Design review of a minibinder against a DUF1801 domain-containing protein

Target, from an Acidobacteriota bacterium: MATSSDFEAIFARLRSILAPHSVRLSVKADAPDHYCLEIPLSPKVNKGFPVGWVKIGRGYVSYHFMPVYMFPELRASISQKLRARMQGKSCFNFKVVDEDLFKELEQVTEKGFAIAKDAGYEP

Starting binder, 79 residues: QDLEKAIKEVFELLKEKLKNSDFPESEKEKFKKFLENAKEKLYYFAKNNLKAFISFLKFLLDMAKDIGEPPFFYYFFSQ

Backbone model:
Amino acid sequence: MATSSDFEAIFARLRSILAPHSVRLSVKADAPDHYCLEIPLSPKVNKGFPVGWVKIGRGYVSYHFMPVYMFPELRASISQKLRARMQGKSCFNFKVVDEDLFKELEQVTEKGFAIAKDAGYEP
Amino acid sequence: QDLEKAIKEVFELLKEKLKNSDFPESEKEKFKKFLENAKEKLYYFAKNNLKAFISFLKFLLDMAKDIGEPPFFYYFFSQ
């Protein structure tokens, strides 16, 4: 079983994928074990739509990215190895550092935000 | 008017699917709160961005197909 220090390293690396995108998004959570980005709706609504988050759990670190669910073409582009880490249609679970998978996830994240912007989800 | 009716029909469908699902009642309450927020987003998009409205509506209809699959909801909505 992976140690807590391994989960912290995984979390930090996965958080680094999401954090650059906070410029145009709302940061809903920014804690040692949880980082969450939301698409803002409007000045009148105090709640956003969660689009990406990473969380340290008991048995793994989970990375959630809603565009993988929302856009079938993005989901279809994911390698078999990264898909093996998926649970459901939008969640990726990691117990160990795997930089090749994290680099792919970074590319998927960049593509997903670009598709979401083109679809009109960004303000 | 026709748009407002269409939105109401989508959310009645989602609520019915949720009601008939095997989720625990506490998880159903979390999803009900999500649906209210999503409804506001759909109204916002309907007024401000037709492309986003169509895309979000499709997302919600696809979600209705997955209601009742516990791994989807536990990981999709656990925050």

The site centered on the aromatic and aliphatic target residues L41, F49, M66, Y69, M70 and Y121. In the starting model, binder helix 2 lay against target L41 and F49, while helix 3 ran from the target's D118 to Y121 segment across to Y69 and K89. The binder's C-terminal loop reached target P50, W53, M66, Y69 and Q87.

All structures and outcomes here were computed rather than measured, so every effect on binding is a prediction. Each variant carried substitutions in the binder and was compared with the parent, the best design at that point.

1. With F77->Y, the binder was expected to bind far less tightly. F77, in its C-terminal loop, had no stable contact with the target, and the variant could not be placed reliably. The contacts did not explain why one added hydroxyl cost so much.

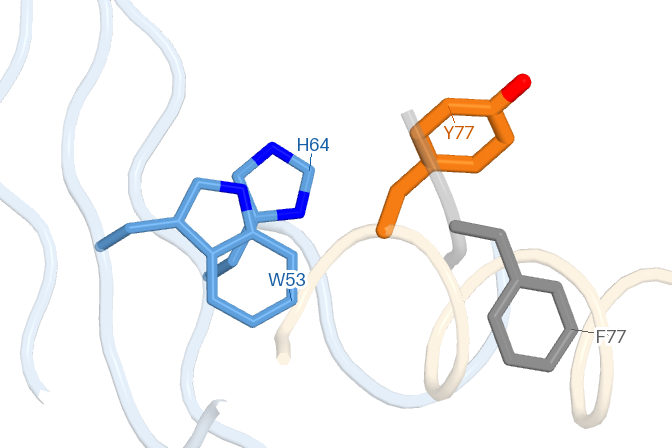
F77->Y overlaid on the parent's pose near target W53 and H64, with the old side chain gray, the new one orange and target residues blue. Here and below, any dashes link polar atoms that lie close in one sampled model; the discussion ignores those that don't recur across predictions.

2. According to the prediction, the K51->V variant bound far worse than the parent. Binder K51, in helix 3, had hydrogen-bonded to the backbone of target D118, and the variant gave no dependable model of the complex. Valine has no side-chain donor and is less suited to helices, either of which may have mattered.

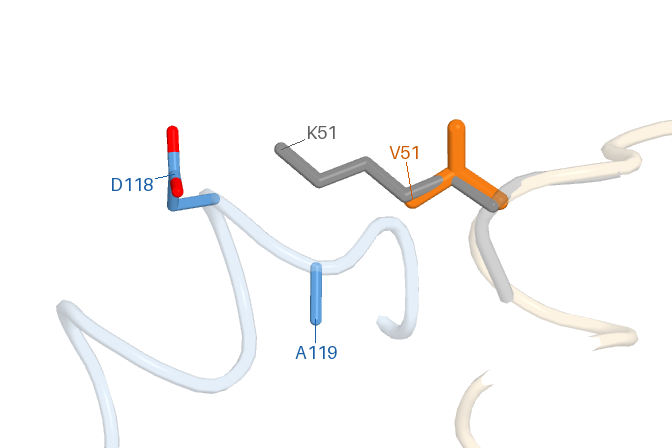
K51->V overlaid on the parent's pose beside target D118 and A119.

3. For predicted binding, F59->H with D66->F was strongly detrimental. In binder helix 3, F59 had nestled among target F49, M66, Y69 and M70, while D66 had made a hydrogen bond to target Y69 and a salt bridge to K89. The variant's placement was uncertain. Either a polar ring in a hydrophobic patch or the loss of the carboxylate could have been responsible.

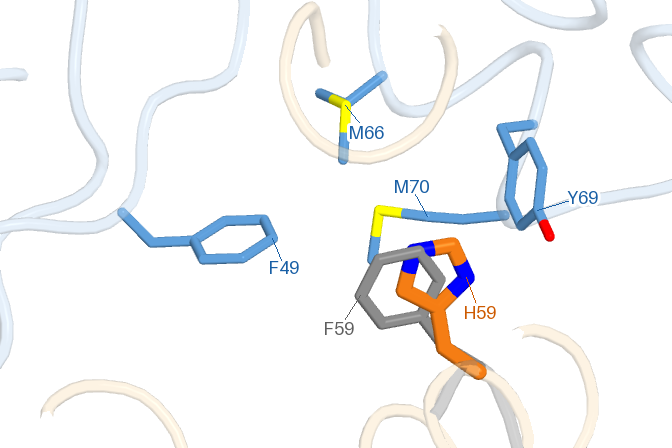
F59->H overlaid on the parent's pose among target F49, M66, Y69 and M70.

4. With F34->L and F72->M, much weaker binding was expected. Binder F34, in helix 2, had rested against target F49, and the binder's loop residue F72 had grazed target Y69. No reliable complex emerged. Lost aromatic packing was a plausible cause, though neither substitution was tried alone.

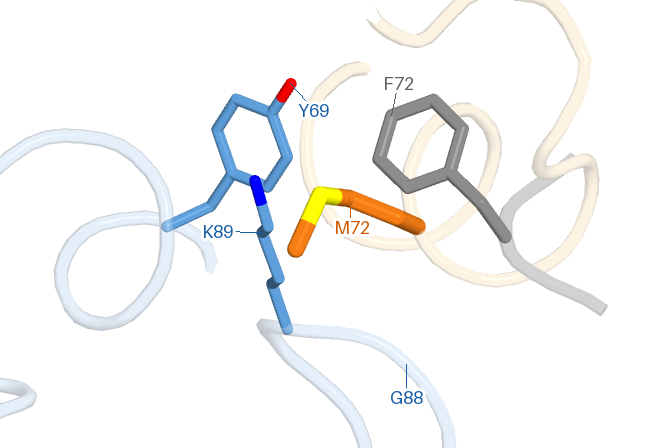
F72->M overlaid on the parent's pose near target Y69, G88 and K89.

5. The F76->S variant was predicted to bind far better than the parent, and replaced it. In the binder's C-terminal loop, phenylalanine had pressed against target M66 and Y69, whereas serine only brushed target W53 and H64. Those light contacts hardly explained the gain. Removing the ring may have let the loop and helix 3 settle more comfortably on the target.

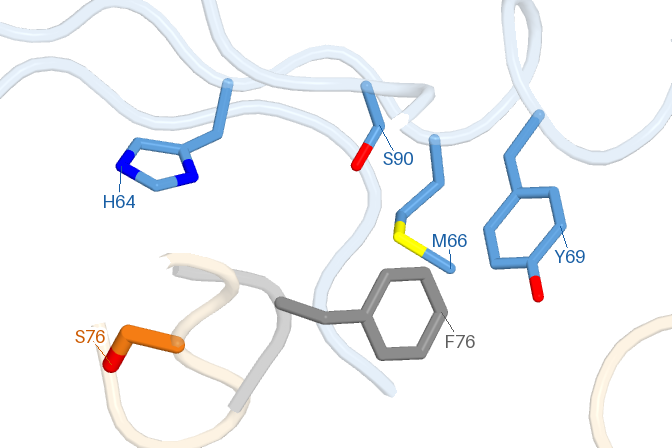
F76->S with target H64, M66, Y69 and S90.

6. For modeled binding, K41->S with F56->N was highly detrimental. Binder K41, in helix 2, had hydrogen-bonded to the backbone of target P40, L41 and Y121 and lain along target L41 and F49. Binder F56, in helix 3, had sat against target F49 and Y121. The variant had no clear binding position, perhaps because short polar side chains left this hydrophobic surface uncovered.

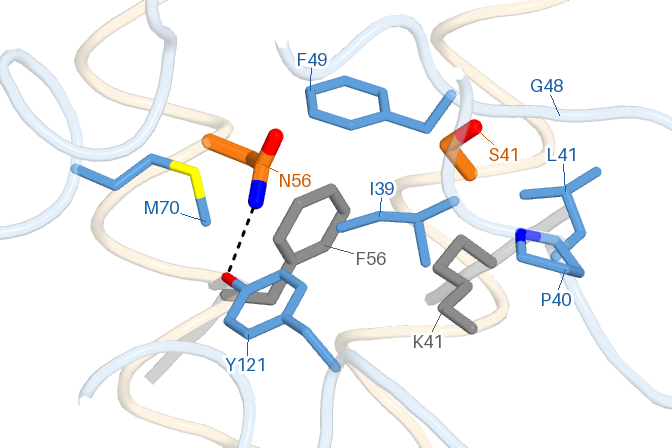
K41->S and F56->N with target P40, L41, F49, M70 and Y121.

7. With N37->I and K41->F, the binder was expected to bind about as tightly, and the parent was kept. In helix 2, I37 lost the asparagine's hydrogen bond to the target G48 backbone and only skimmed G48 and F49. Binder F41 exchanged the lysine's hydrogen bonds for packing against target I39, P40, L41, G48 and F49. Nonpolar contact may have compensated for the missing bonds.

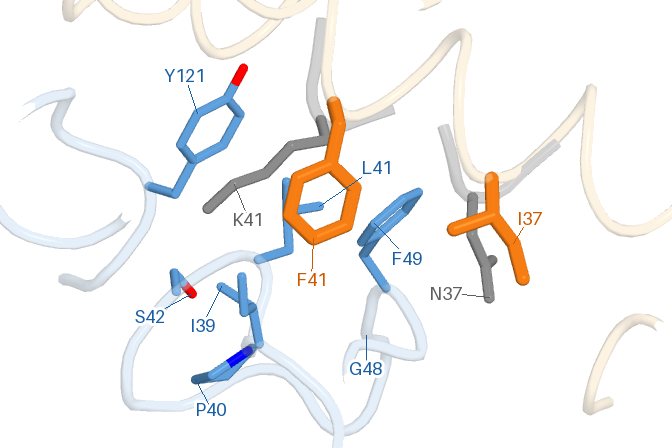
K41->F and N37->I with target I39, P40, L41, G48 and F49.

8. According to the prediction, the variant with S55->M and Y74->T bound much worse than the parent. Binder S55, in helix 3, had hydrogen-bonded to target Y121, and Y74, in the binder's loop, had leaned on target Q87. The variant could not be positioned with confidence, so the costs of losing the serine hydroxyl and the tyrosine ring remained unresolved.

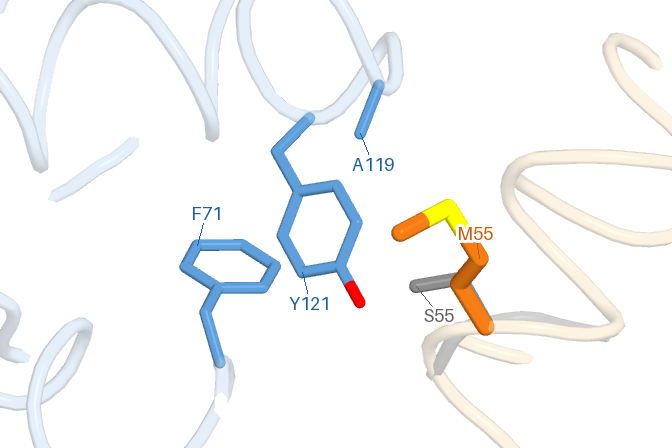
S55->M overlaid on the parent's pose near target F71, A119 and Y121.

9. For computed binding, M63->F with S76->Y was strongly detrimental. In binder helix 3, F63 turned a glancing contact with target Y69 into packing and a backbone hydrogen bond. Binder Y76 lay against target M66, Y69 and S90, much like the original phenylalanine. The result fitted the idea that a ring at position 76 was unfavorable despite its contacts, although F63 could have contributed.

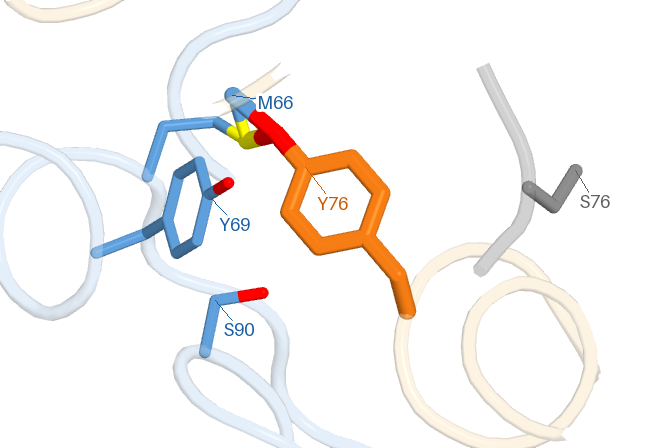
S76->Y with target M66, Y69 and S90, the parent overlaid on the variant's pose.

10. With S55->Q and Q79->Y, expected binding was about the same, and neither substitution was kept. Binder Q55 met target F71 instead of hydrogen-bonding to Y121. At the binder's C-terminus, Y79 lost a backbone hydrogen bond to target H34 but extended its packing from target C36 to P50 and W53. Gains and losses may have canceled.

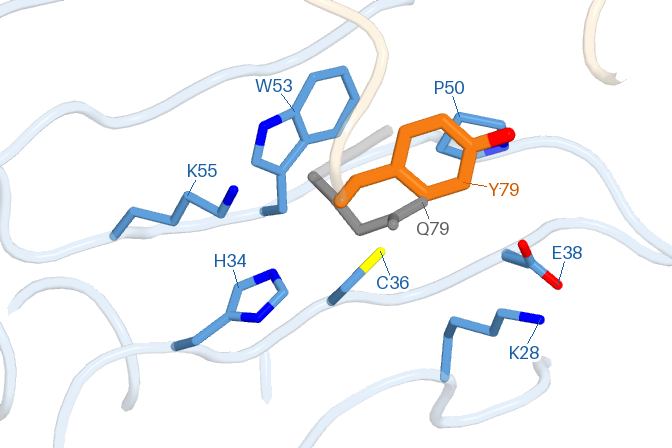
Q79->Y with target H34, C36, P50 and W53.

11. The variant with M63->Y and Q79->T was predicted to bind far worse than the parent. Binder M63 had lightly touched target Y69, and binder Q79 had engaged target H34 and C36. The new contacts could not be established. Both variants with a ring at position 63 had fared badly, suggesting crowding, but each carried a second substitution.

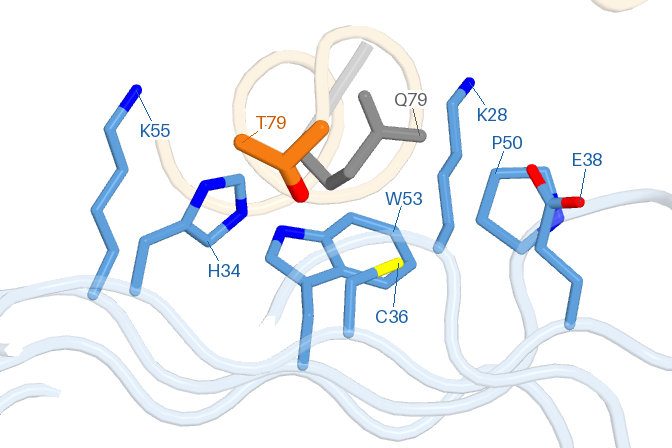
Q79->T overlaid on the parent's pose near target H34, C36, P50 and W53.

12. For predicted binding, Y44->A with D62->P was severely detrimental. Binder Y44, in helix 2, had covered target S42 and P43, while binder D62 had only grazed target Y69. No trustworthy complex was obtained. Proline probably distorted helix 3, since it cannot donate a backbone hydrogen bond, and losing the tyrosine may have added to the cost.

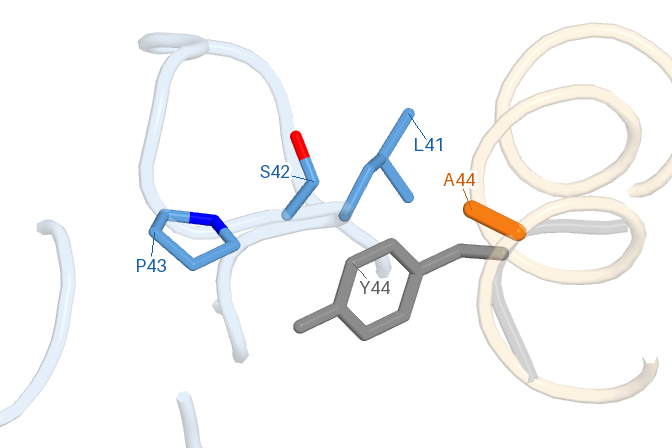
Y44->A overlaid on the parent's pose beside target L41, S42 and P43.

13. With F77->Y, now on the parent carrying S76, the binder was expected to bind less tightly. F77 had no persistent target contact, and Y77 just reached target W53. Binder D62, M63 and D66 all gained contacts with target Y69, so the contacts offered no clear reason for the decline. Phenylalanine was preferred in both backgrounds.

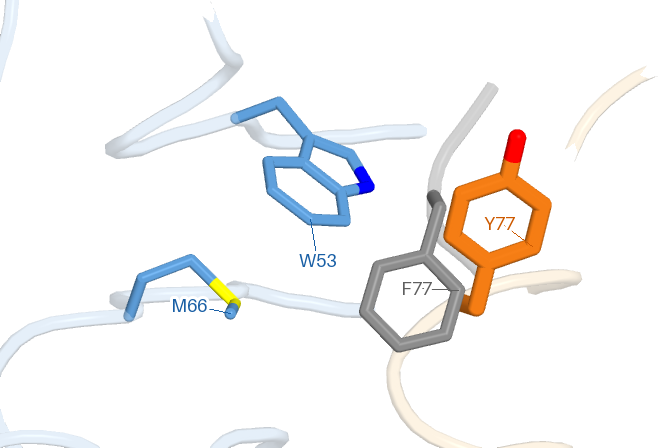
F77->Y with target W53 and M66.

14. According to the prediction, the variant with A52->V and Y74->Q bound far worse than the parent. Binder A52, in helix 3, had fitted against target G120, and binder Y74 against target Q87. The variant's position was unresolved. Branched valine may have obstructed the close approach to the glycine, though this variant also lost Y74, as variant 8 had.

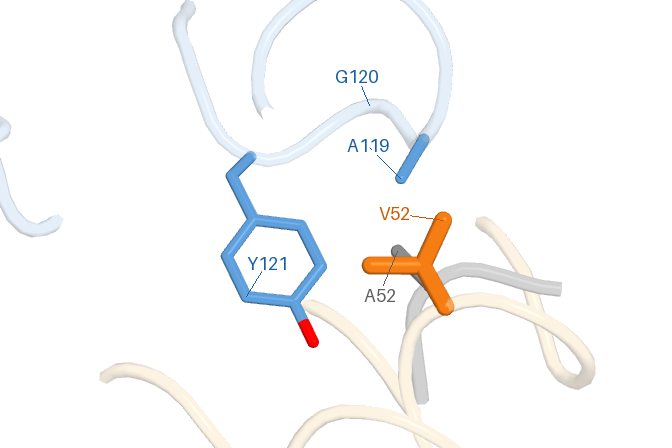
A52->V overlaid on the parent's pose beside target A119, G120 and Y121.

15. For modeled binding, K41->L with S55->H was beneficial, and this variant became the parent. The leucine gave up the lysine's hydrogen bonds but stayed against target L41 and F49, a natural setting for a nonpolar side chain. Binder H55 kept a hydrogen bond to target Y121, added one to the M70 backbone, and fitted among target M70, F71 and Y121. Binder N49 also gained a hydrogen bond to the target G120 backbone. Histidine's ability both to pack and to hydrogen-bond may have helped, but its share was not isolated.

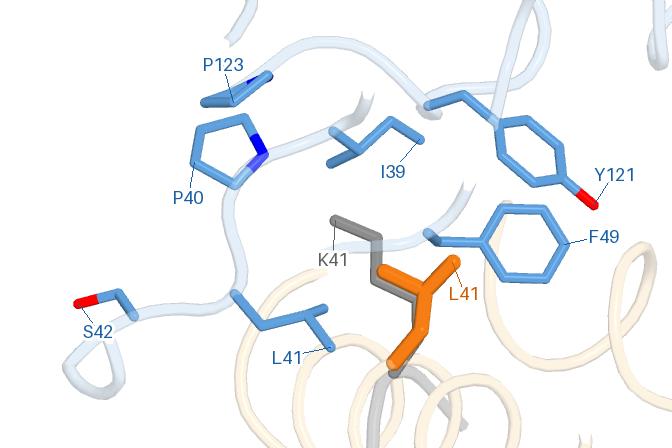
K41->L with target P40, L41, F49 and Y121.

16. With E40->D and K51->E, far weaker binding was expected. In binder helix 2, the shorter D40 kept the salt bridge to target K47 but lost the accompanying packing. Binder E51 no longer held target D118 or A119. Glutamate cannot replace lysine as a donor and may have been repelled by D118, consistent with the need for lysine suggested by variant 2.

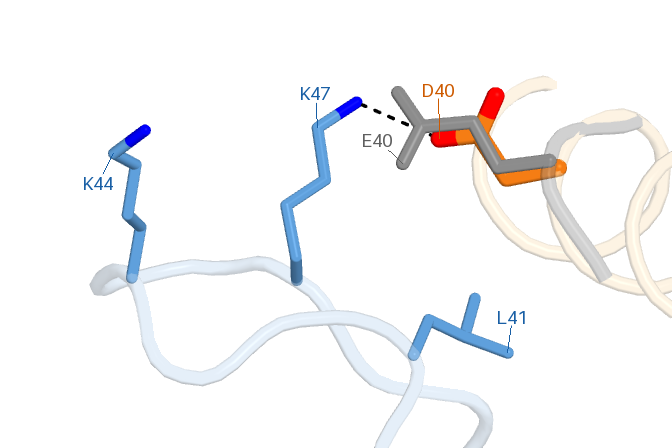
E40->D with target L41, K44 and K47.

17. The variant with E40->D and F56->E was predicted to bind much worse than the parent. Binder D40 again paired with target K47. Binder E56 hydrogen-bonded to target Y121 but lost the phenylalanine's contacts with target F49 and M70. A charge in this hydrophobic patch was a likely penalty, although E40->D, never tried alone, could not be cleared.

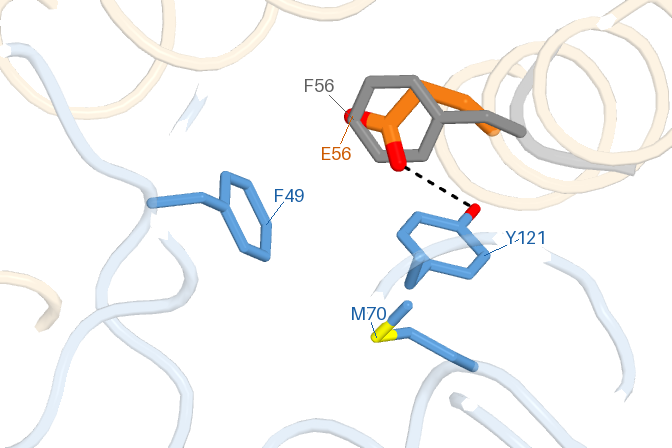
F56->E with target F49, M70 and Y121.

18. For computed binding, A38->R with Y75->H was detrimental. In binder helix 2, A38 had sat against target F49, whereas R38 only skimmed F49 and P50, and nearby binder F34 lost packing. In the binder's loop, H75 gave up the tyrosine's hold on target Q87, G88 and K89 for a faint contact with H64. Arginine's bulk may have disturbed helix 2 while histidine loosened the loop.

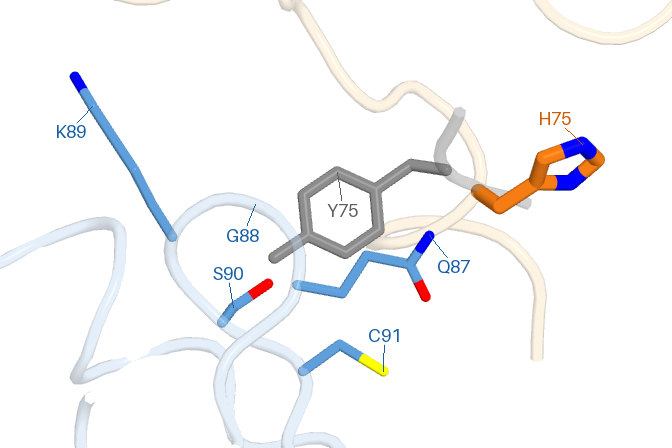
Y75->H with target Q87, G88, K89, S90 and C91.

19. With N37->L and F45->L, the binder was expected to bind more tightly, and both helix 2 substitutions were kept. Binder L37 exchanged contacts with target L41 and G48, including a hydrogen bond, for packing against target P50. Binder L45 met target Y121 as the phenylalanine had, and binder F77 gained contact with target Y69. Leucine's nonpolar surface and preference for helices may have helped at either position.

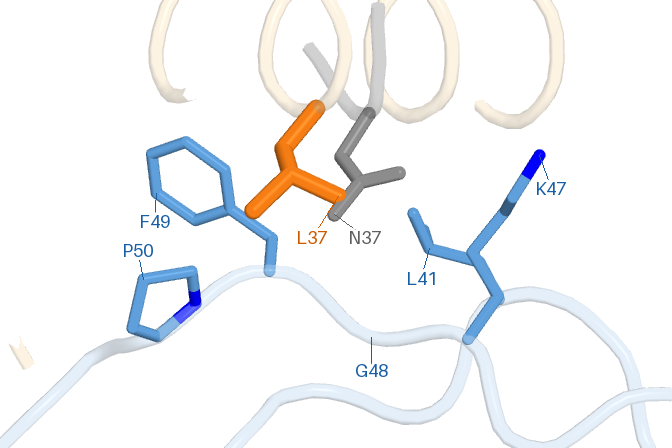
N37->L with target L41, K47, G48, F49 and P50.

The best design was variant 19, which carried N37->L, K41->L, F45->L, S55->H and F76->S. Its interface was modeled with confidence, and it was predicted to bind far better than the starting binder.

Final binder: QDLEKAIKEVFELLKEKLKNSDFPESEKEKFKKFLELAKELLYYLAKNNLKAFIHFLKFLLDMAKDIGEPPFFYYSFSQ

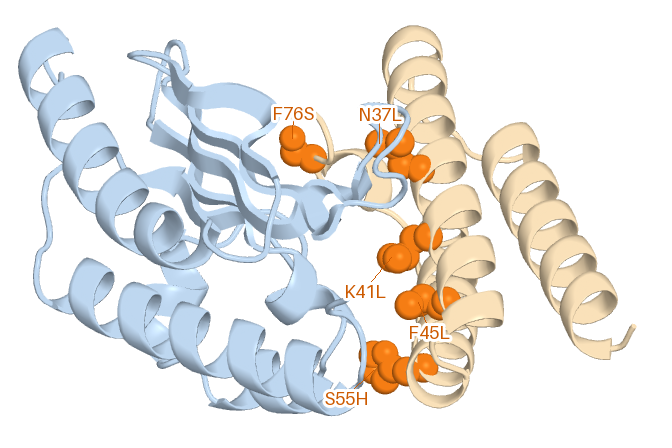
The final complex, with the target pale blue, the binder pale orange and the side chains changed from the start as orange spheres.

The predictions favored a hydrophobic binder face over target L41, F49, P50, M66, Y69, M70 and Y121. It was carried by binder phenylalanines at 34, 56 and 59 and leucines at 37, 41 and 45, with small alanines at 38 and 52. Polar residues had specific partners: binder H55 with target M70 and Y121, binder K51 with the target D118 backbone, and binder E40 and D66 with target K47 and K89, respectively. In the binder's C-terminal loop, the favored arrangement was tyrosine at 74 and 75, serine at 76 and phenylalanine at 77.

The clearest binder residues to avoid, from single substitutions, were phenylalanine at 76, tyrosine at 77 and valine at 51. Paired substitutions argued less directly against polar or charged residues at 56 and 59, an acid at 51, added bulk at 38 and 52, rings at 63, tyrosine at 76 and proline within helix 3.